Target, an acetyltransferase from Cytophagales: MPITSIAYAELPAATQSTLGQLTHAEFGHVPIVQQYQWATPDWSMLLHDDQGQLMAFYNLVLRTVTFDGHPVQLAGLNNVITPPALRGHGYAKQLLLATEPQWWEPLGAQHGLLVCADHMMPYYRKLGWYPVEAALYFSQPDGQHHRFESNVMLRSPSALQVHPAEIDLGGLPW
Reference at the outset, a 64-residue minibinder: MRKLSIEEAFDKFGMRFRVIRNHFRHRGPEQGQRMLDVFFEYLRERYGFTDAELQEVYDRLMNQ

Computed backbone of the complex, before any changes:
């Protein structure tokens, strides 16, 4: 099945609209999603079948943040979505596993970072993500600084885990 | 330490350069500069890039 790896801004407008519609359907009425402004994606990974049907996608926010005040380059995992009629076949997992090597050297990330609800933690643990106890901070356009009260999970290219006390996203959350 | 030419760096790290340039253009120069500083330290440490070579990379990145 074809995989597309592309800067989000370079997606055709119709494709951006499709991804936005799927994202809104999945998360648009979730209270925390409605409460804050969220980062625009920097990079997108898409899985299609041989007929061009979208099977799964995810976005990345690629940013230098701080772990305990030290700069760290992150791949922020965002919007991991399989269209509802296609769920239960592992397409999102297939896409993540196939494309994760691009996060490290080609995109320059030192770690992946996501935030998720409690019920999603087992899914990401099976993919090698590990929870951290870090206090996670982000900002909004008005300059207000907030603490994120959700589960924080990291992904690393080696078996060695990092456990910062504080992570500052230095901008909009994802 | 394995050396890369500047041209080889643009070929090898094209995705990373594109992300950095888009940050400068669309997100703000402060975040773009943070990402570039991290990348330049990587090029210096991993591939032995000199300050003169890094300046040429910067000039080409900003003039594309």
């Amino acid at each position: 099945m074809p995989i597309t790896s592309i800067a989000y801004a370079e997606l055709p407008a119709a494709t951006q609209s499709t991804l936005g519609q799927l994202t809104h359907a999945e998360f648009g009425h979730v209270p925390i999603v409605q409460q804050y402004q969220w980062a625009t994606p920097d990079w997108s990974m898409l899985l299609h079948d041989d007929q061009g049907q979208l099977m799964a996608f995810y976005n990345l926010v690629l940013r230098t943040v701080t772990f305990d005040g030290h700069p760290v380059q992150l791949a922020g995992l965002n919007n991991v979505i399989t269209p509802p009629a296609l769920r239960g076949h592992g397409y999102a997992k297939q896409l993540l596993l196939a494309t994760e090597p691009q996060w490290w050297e080609p995109l320059g990330a030192q770690h992946g970072l996501l935030v998720c609800a409690d019920h999603m933690m087992p899914y990401y643990r099976k993919l090698g993500w590990y929870p951290v106890e870090a206090a996670l901070y982000f900002s909004q356009p008005d300059g207000q600084h907030h603490r994120f009260e959700s589960n924080v999970m990291l992904r690393s290219p080696s078996a060695l885990q990092v456990h910062p006390a504080e992570i500052d996203l230095g901008g909009l959350p994802w | 330490m394995r050396k890369l030419s500047i041209e080889e760096a643009f070929d090898k790290f094209g995705m990373r350069f594109r992300v950095i340039r888009n940050h400068f253009r669309h997100r703000g120069p402060e975040q773009g500069q943070r990402m570039l500083d991290v990348f330049f330290e990587y090029l210096r440490e991993r591939y032995g890039f000199t300050d003169a070579e890094l300046q040429e990379v910067y000039d080409r990145l900003m003039n594309q």

The target belongs to a family of enzymes that move acetyl groups from acetyl-CoA onto other molecules. The site combines strand residues Asp42, Trp43, Leu62, Arg63 and Thr64, the loop from Glu105 to Gly108, loop residues Thr40 and Pro41, and helix residues Glu10 and Gln102. Binder helix 1 lies across most of it, while helix 2 reaches Arg63, Thr64 and Glu105. Every structure and every outcome here is a computer model's estimate of the interface; nothing has been measured at the bench.

## Variant 1: Met15Phe, His23Ile

Both mutations sit on binder helix 1. In the reference, Met15 packs against target Trp43, Gln102, Pro106 and Leu107. His23 hydrogen-bonds to Asp42 and to the backbone of Leu62. Now, when it comes to Met15Phe with His23Ile, predicted binding to the target gets much worse, and the reference stays. The model settles on no reliable placement for either new side chain. Isoleucine cannot hydrogen-bond through its side chain, which may contribute, but the two effects cannot be separated.

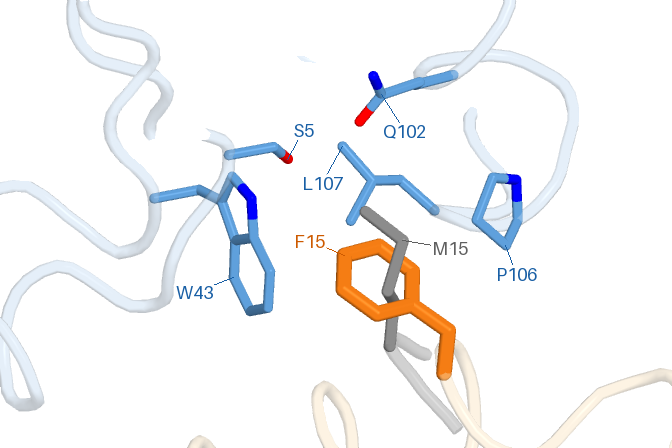
Met15Phe beside target residues Trp43, Gln102, Pro106 and Leu107, with the old side chain in gray, the new one in orange and the target in blue. Only one of the repeated predictions is pictured each time, with dashes for its possible hydrogen bonds; the text goes by what most predictions agree on, which may be fewer bonds.

## Variant 2: Arg18Lys

Arg18, on helix 1, packs on target Glu10 and Trp43 and forms a salt bridge with Glu10. Status of Arg18Lys: predicted affinity improved over the reference, so Lys18 is carried forward. Lys18 repeats all of those contacts, as its positive charge would suggest. The one gain is elsewhere, where binder Met35 now packs on Gln73. The contacts do not clearly explain the improvement.

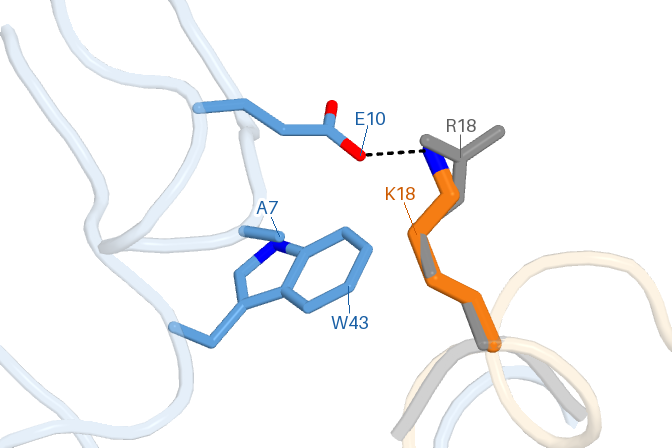
Arg18Lys near target residues Ala7, Glu10 and Trp43.

## Variant 3: Met35Leu, Arg46Lys

Both positions are on helix 2. Met35 packs on target Gln73 in the new reference, and Arg46 has no steady target contact. For the binder carrying both mutations, the association with the target is predicted to be disfavored relative to the reference, which is kept. Leu35 packs on Arg63 instead of Gln73, and Lys46 only grazes Glu105. Phe13, Arg16 and Val38 gain packing, but Arg16 loses its backbone-to-backbone hydrogen bond with Pro106, and Tyr42 its packing on Glu105. Those losses may outweigh the gains; neither mutation can be singled out.

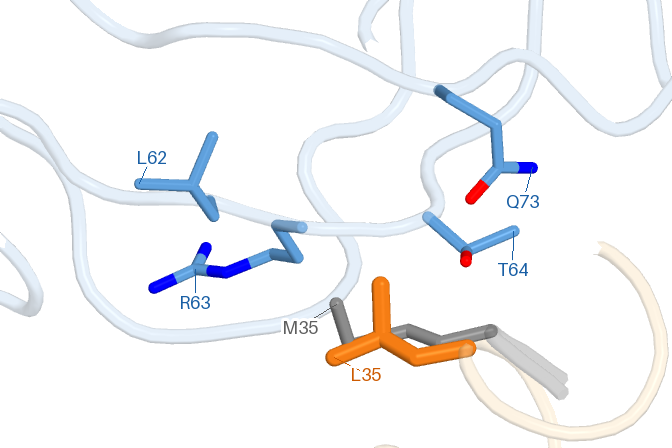
Met35Leu near target residues Leu62, Arg63, Thr64 and Gln73.

## Variant 4: Arg16Ser, Val19Ala, Met35Tyr

Helix 1 residue Arg16 pairs backbone to backbone with target Pro106 and packs on Leu107 and Gly108. Val19 packs on Trp43 and Leu62, and helix 2 residue Met35 on Gln73. With all three mutations, the overall complex seems, in the prediction, far more loosely bound. The reference stands. None of the new side chains gets a trustworthy position. Serine and alanine are smaller than the residues they replace and probably fill the surface less well, though the share of each mutation is unknown.

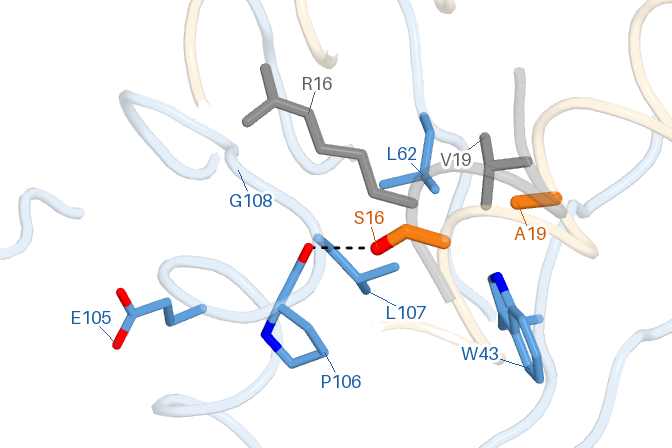
Arg16Ser and Val19Ala near target residues Trp43, Leu62, Pro106, Leu107 and Gly108.

## Variant 5: Tyr58Lys

Tyr58 lies on helix 3 and has no steady contact with the target. Carrying Tyr58Lys, the complex is predicted to be far less stable than the reference, which remains in place. Lys58 does not touch the target either, yet contacts elsewhere disappear: Met15 with Gln102, the Arg16 backbone bond with Pro106, and Met35 with Gln73. Replacing an aromatic ring with a charged chain may disturb the binder's own packing, an inference the target contacts cannot confirm.

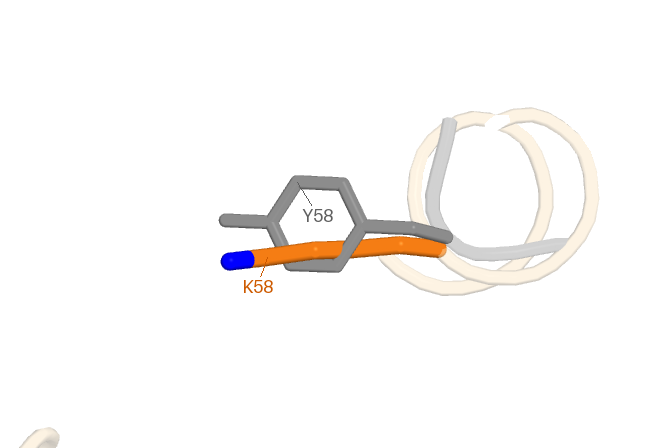
Tyr58Lys on binder helix 3, with no target residue close enough to be drawn.

## Variant 6: Phe13Asn, Met15Val, Arg27Tyr

All three are on helix 1. Phe13 packs on target Glu105, and Met15 on Trp43, Gln102, Pro106 and Leu107. Arg27 hydrogen-bonds to the backbone of Pro41 and forms a salt bridge with Asp42. Now, when it comes to this triple change, predicted binding to the target gets much worse, and the reference is unchanged. The model cannot place the new side chains with confidence. Tyrosine lacks the positive charge needed for the Asp42 salt bridge, a likely cost, but not one isolated here.

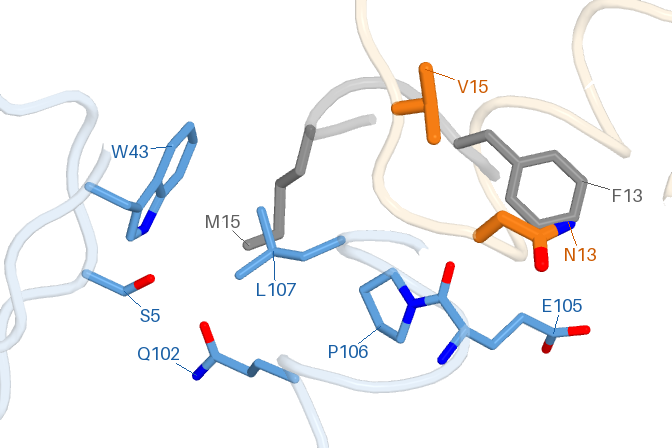
Phe13Asn and Met15Val, with the variant laid onto the earlier design's pose, near target residues Trp43, Gln102, Glu105, Pro106 and Leu107.

## Variant 7: Phe13Leu, Arg16Ile, Arg34Gln

Phe13 packs on target Glu105. Arg16 has its backbone bond to Pro106 and packs on Leu107 and Gly108, while helix 2 residue Arg34 packs on Thr64. Status of the three mutations together: predicted affinity diminished versus the reference, which is retained. Leu13 touches both Glu105 and Pro106, and Gln34 stays on Thr64. Ile16 keeps the backbone bond but no longer reaches Gly108, and Met15 loses Gln102. Isoleucine's shorter side chain may explain part of the drop; the trio leaves the rest open.

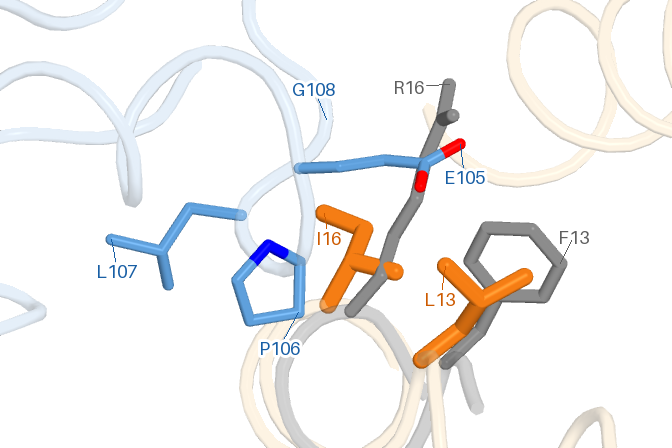
Phe13Leu and Arg16Ile near target residues Glu105, Pro106, Leu107 and Gly108.

## Variant 8: Phe10Tyr

Phe10 is on helix 1 but has no steady target contact. For the binder carrying Phe10Tyr, the association with the target is predicted to be on par with the reference, so the reference does not change. Tyr10 also stays clear of the target, and the only recorded difference is that Met35 loses its packing on Gln73. The added hydroxyl keeps the ring aromatic, which probably makes this a mild substitution.

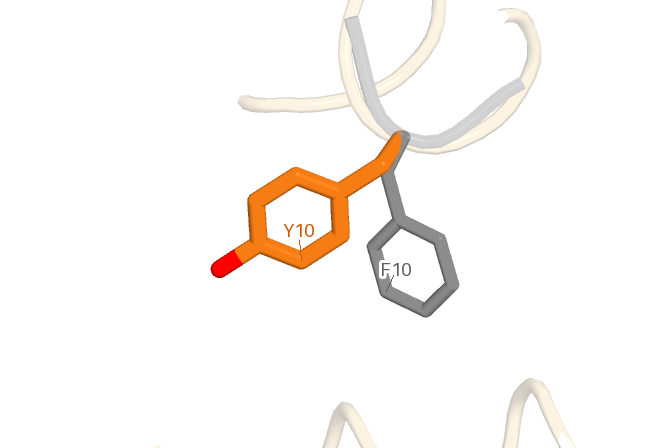
Phe10Tyr on binder helix 1, with no target residue close enough to be drawn.

## Variant 9: Lys12Asn, Met35Lys, Tyr42Trp

Lys12, on helix 1, forms a salt bridge with target Glu105. Tyr42, on helix 2, hydrogen-bonds to the same glutamate and packs on it, and Met35 packs on Gln73. With these three mutations, the overall complex seems, by prediction, far more loosely bound, and the reference holds. No new side chain has a dependable position. Neutral asparagine cannot replace lysine's salt bridge, which plausibly weakens the hold on Glu105, though the other two changes may matter as much.

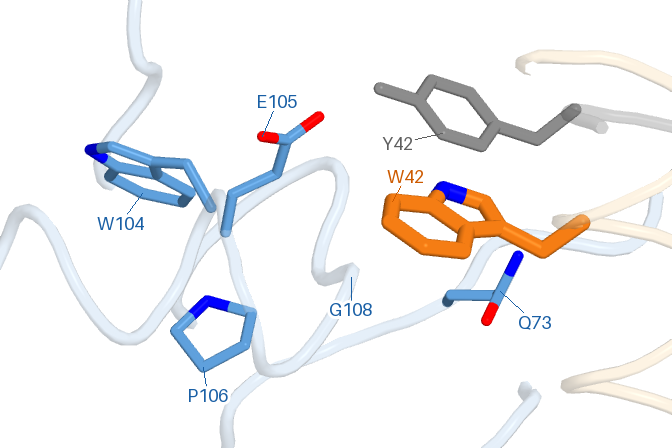
Tyr42Trp near target residues Gln73, Trp104, Glu105, Pro106 and Gly108.

## Variant 10: Met15Phe, His23Asn

Met15 still packs on target Trp43, Gln102, Pro106 and Leu107, and His23 still hydrogen-bonds to Asp42 and the Leu62 backbone. Carrying both mutations, the complex is predicted to be far less stable than the reference, which stays. Neither Phe15 nor Asn23 is placed reliably. Asparagine can hydrogen-bond, so loss of polarity at position 23 is not the obvious cause. The rigid ring at position 15 may fit poorly, but the pair does not prove it.

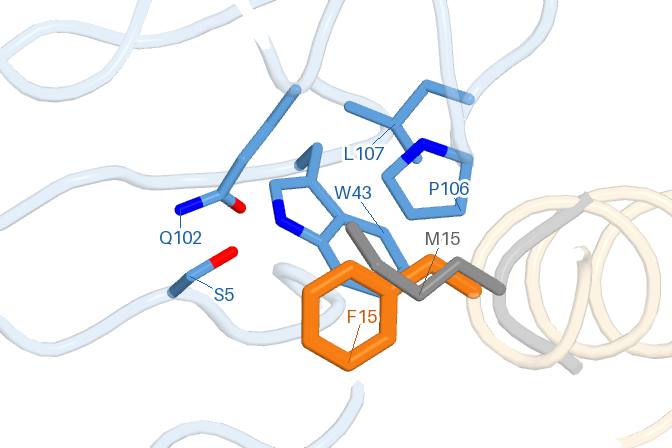
Met15Phe near target residues Trp43, Gln102, Pro106 and Leu107.

## Variant 11: Lys18Arg, Val19Asn, Val38Leu

Lys18 holds target Glu10 by a salt bridge and packs on it and Trp43. Val19 packs on Trp43 and Leu62, and helix 2 residue Val38 lightly brushes Thr64 and Gln73. Now, when it comes to this trio, predicted binding to the target gets worse, and the reference is kept. Arg18 preserves its contacts, Asn19 adds a hydrogen bond to Trp43, and Leu38 packs on Gln73. However, His23 and Gln31 lose their bonds to the backbones of Leu62 and Thr64, and Met35 leaves Gln73. These lost contacts may account for the decline, without assigning it to one mutation.

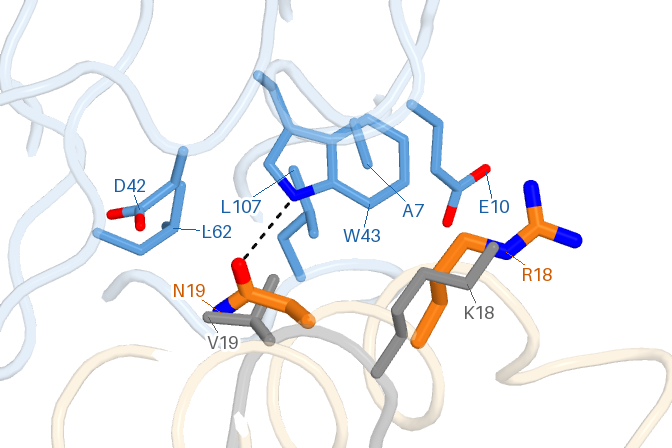
Lys18Arg and Val19Asn near target residues Glu10, Asp42, Trp43 and Leu62.

## Variant 12: Lys18Asp, Tyr42Arg

Lys18 forms its salt bridge with target Glu10, and Tyr42 hydrogen-bonds to and packs on Glu105. Status of the paired mutations: predicted affinity strongly diminished versus the reference, which remains. Neither replacement has a settled position in the model. Aspartate puts a negative charge where the partner is also negative, so repulsion from Glu10 is a likely factor. The contribution of Arg42 cannot be separated.

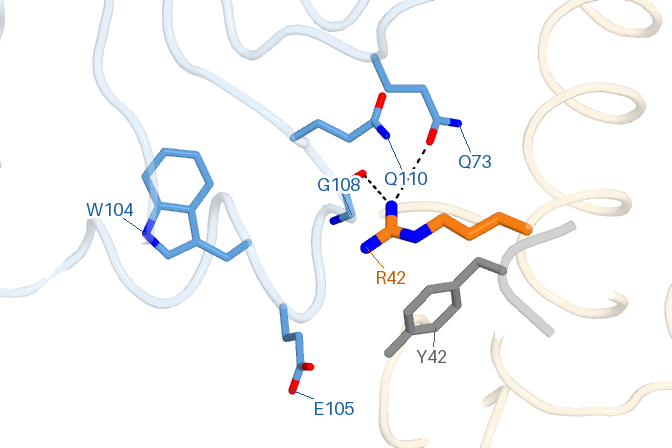
Tyr42Arg near target residues Gln73, Trp104, Glu105, Gly108 and Gln110.

## Variant 13: Arg27Lys, Val38Ala

Arg27 hydrogen-bonds to the backbone of target Pro41 and forms a salt bridge with Asp42. Val38 makes only slight contact with Thr64 and Gln73. For the binder carrying both mutations, the association with the target is predicted to be favored over the reference, so Lys27 and Ala38 are carried forward. Lys27 keeps the salt bridge and bonds to the Thr40 backbone instead. Ala38 packs on Gln73, Met35 shifts from Gln73 to Leu62 and Arg63, and Val19 adds Asp42. Keeping the positive charge opposite Asp42 probably helps, but the gain belongs to the pair.

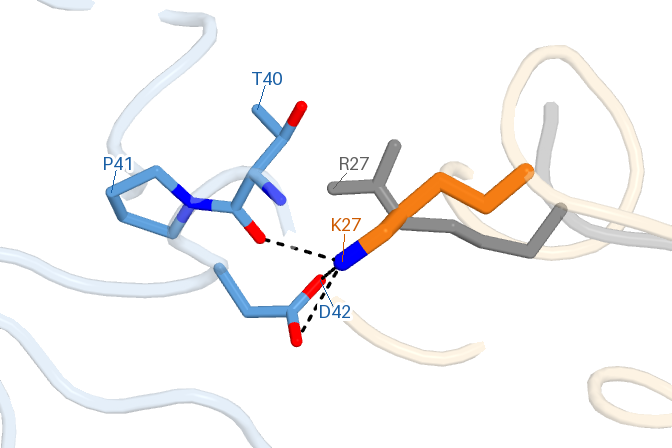
Arg27Lys near target residues Thr40, Pro41 and Asp42.

## Variant 14: Val19Phe

In the updated reference, Val19 packs on target Asp42, Trp43 and Leu62. With Val19Phe, the overall complex seems, in the prediction, far more loosely bound, and the reference stays. Phe19 has no reliable placement. This mutation is tested alone, so the loss is its own; the likely reason is that a large aromatic ring crowds a spot that suits valine.

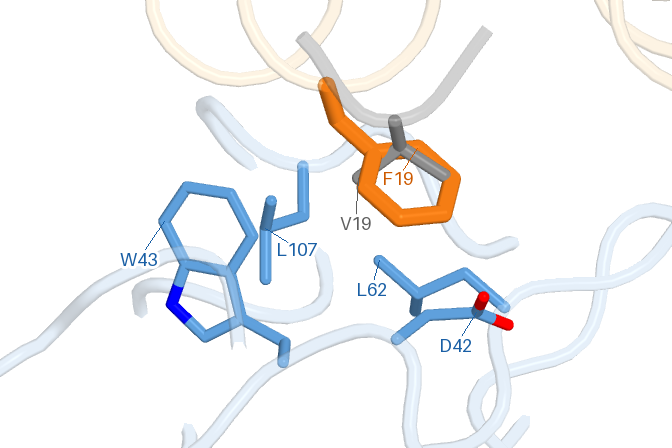
Val19Phe near target residues Asp42, Trp43, Leu62 and Leu107.

## Variant 15: Lys12Arg, Met15Phe, Tyr42Phe

Lys12 forms a salt bridge with target Glu105, Tyr42 hydrogen-bonds to and packs on it, and Met15 packs on Trp43, Gln102, Pro106 and Leu107. Carrying all three mutations, the complex is predicted to be far less stable than the reference, which is retained. Arg12 keeps the salt bridge. Phe15 loses Gln102, and Phe42 barely meets Glu105. The Arg16 backbone bond and Met35's packing on Arg63 also vanish. Phenylalanine has no hydroxyl to replace tyrosine's hydrogen bond, a probable part of the loss.

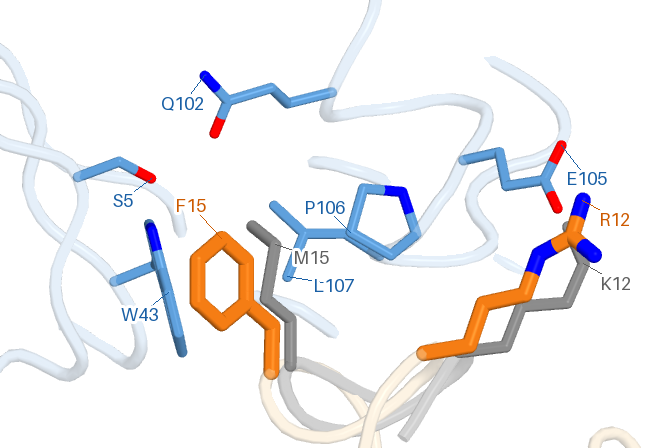
Lys12Arg and Met15Phe near target residues Trp43, Gln102, Glu105, Pro106 and Leu107.

## Variant 16: Phe13Leu, Arg16Lys

Phe13 packs on target Glu105; Arg16 pairs with the Pro106 backbone and packs on Leu107 and Gly108. Now, when it comes to this pair, predicted binding to the target gets much worse, and the reference stands. Leu13 packs on Glu105 and Pro106. Lys16 bonds to the Leu107 backbone but loses the former pairing and packing. Met15, Val19 and Tyr42 each lose a packing contact too. Positive charge alone apparently does not replace Arg16, though Leu13 may share the cost.

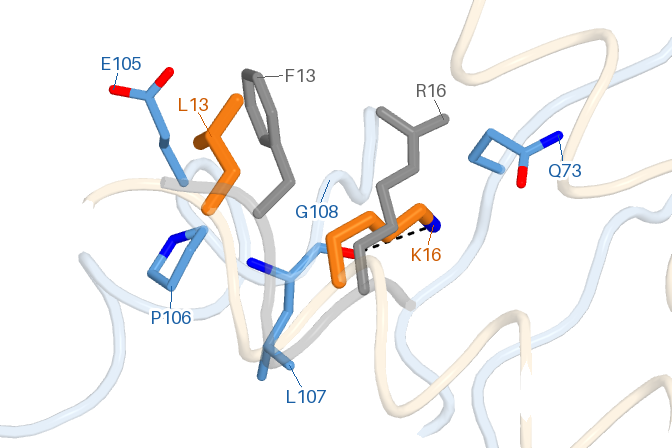
Phe13Leu and Arg16Lys near target residues Glu105, Pro106, Leu107 and Gly108.

## Variant 17: Arg16Phe

Arg16 again starts with its backbone bond to target Pro106 and its packing on Leu107 and Gly108. Status of Arg16Phe: predicted affinity sharply diminished versus the reference, which is unchanged. The model gives Phe16 no firm position. With no other mutation present, the loss can be assigned to this one. A bulky, uncharged ring is probably a poor substitute for arginine's long, flexible chain here.

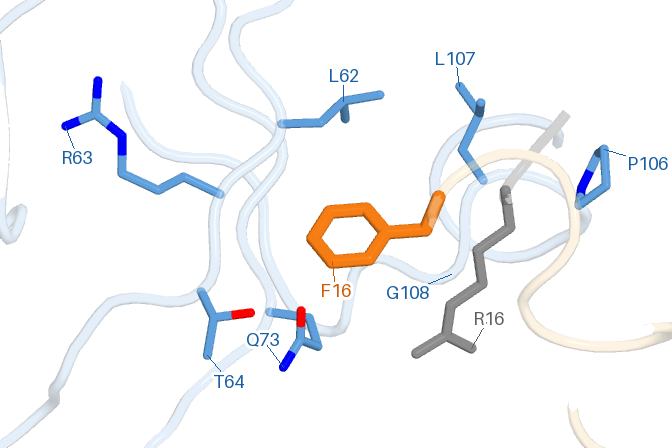
Arg16Phe near target residues Leu62, Arg63, Pro106, Leu107 and Gly108.

## Variant 18: Gln31Met

Gln31, on helix 2, packs on target Arg63 and Thr64 and hydrogen-bonds to the Thr64 backbone. For the binder carrying Gln31Met, the association with the target is predicted to be on par with the reference, so Gln31 stays. Met31 packs on Arg63 but cannot replace the side-chain hydrogen bond. Lys18, Lys27 and Met35 gain packing on Ala7, Thr40 and Thr64, respectively, while Val19 loses Asp42. The new packing may offset what is lost.

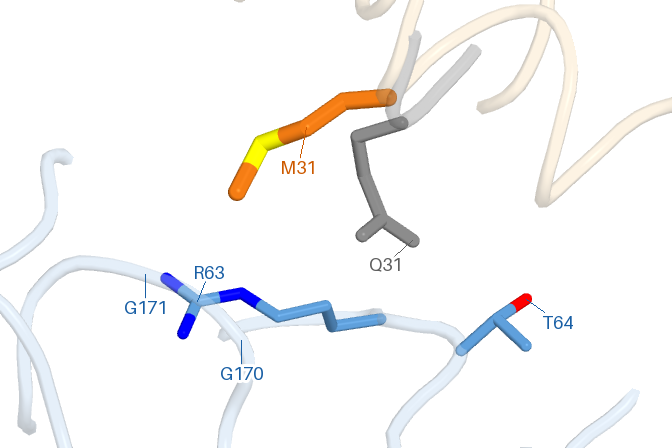
Gln31Met near target residues Arg63, Thr64, Gly170 and Gly171.

## Variant 19: Leu4Ile, His23Asn, Met35Leu

Leu4, in a loop, has no steady target contact. His23 hydrogen-bonds to target Asp42 and the Leu62 backbone, and Met35 packs on Leu62 and Arg63. With these three mutations, the overall complex seems, by prediction, more tightly bound, and all three are carried forward. Ile4 remains off the target, Asn23 keeps only the Asp42 bond, and Leu35 keeps only Arg63. Lys27 gains packing on Thr40, Gln31 trades its Thr64 contacts for a bond to the Gly170 backbone, and the Arg34 backbone bonds to Thr64. The new hydrogen bonds may compensate for the losses, but the credit stays with the trio.

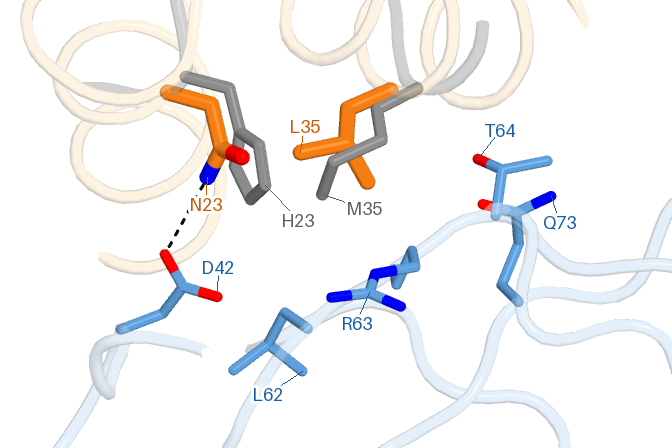
His23Asn and Met35Leu near target residues Asp42, Leu62, Arg63, Thr64 and Gln73.

## The final reference

The design from variant 19 is the overall best, predicted to bind far better than the starting one. It carries Leu4Ile, Arg18Lys, His23Asn, Arg27Lys, Met35Leu and Val38Ala.

Final binder: MRKISIEEAFDKFGMRFKVIRNNFRHKGPEQGQRLLDAFFEYLRERYGFTDAELQEVYDRLMNQ

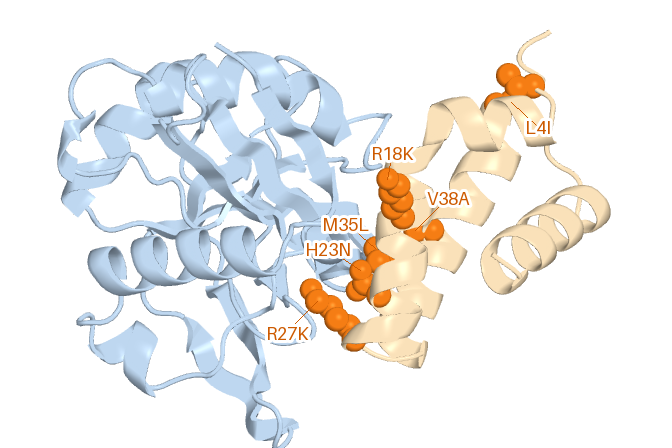
The whole final complex, with the target in pale blue, the binder in pale orange and the side chains that differ from the start as orange spheres.

## What this target wants from a binder

The predictions favor a helix 1 that pairs positive charges with the target's acids: Lys12 with Glu105, Lys18 with Glu10, and Lys27 with Asp42. Arginine can make the same salt bridges, but lysine at 18 is favored on its own evidence, and lysine at 27 only as part of a pair.

Between those charges, the fit is demanding. Position 19 favors a compact valine over phenylalanine, and position 16 favors arginine over phenylalanine; both comparisons are clean. Serine, isoleucine and lysine at 16 also appear only in weaker designs, but always in company. Met15 is best left alone on present evidence: phenylalanine and valine there occur only in much weaker combinations. Phe13 and Tyr42, which both meet Glu105, are likewise safest kept, with the same caveat. At position 23, asparagine can serve in the best design, yet it also appears in a failed pair with Phe15, so its own value is unsettled.

Helix 2 offers more room. Position 31 tolerates glutamine or methionine. Leucine at 35 appears in both a weaker and a stronger combination, so its effect seems to depend on its surroundings. Alanine at 38 belongs to a favored pair.

The predictions advise against reversing the charge opposite Glu10, forcing large rings into positions 16 or 19, and assuming that residues away from the target are free to change: Tyr58Lys is costly without touching it, while Phe10Tyr is harmless.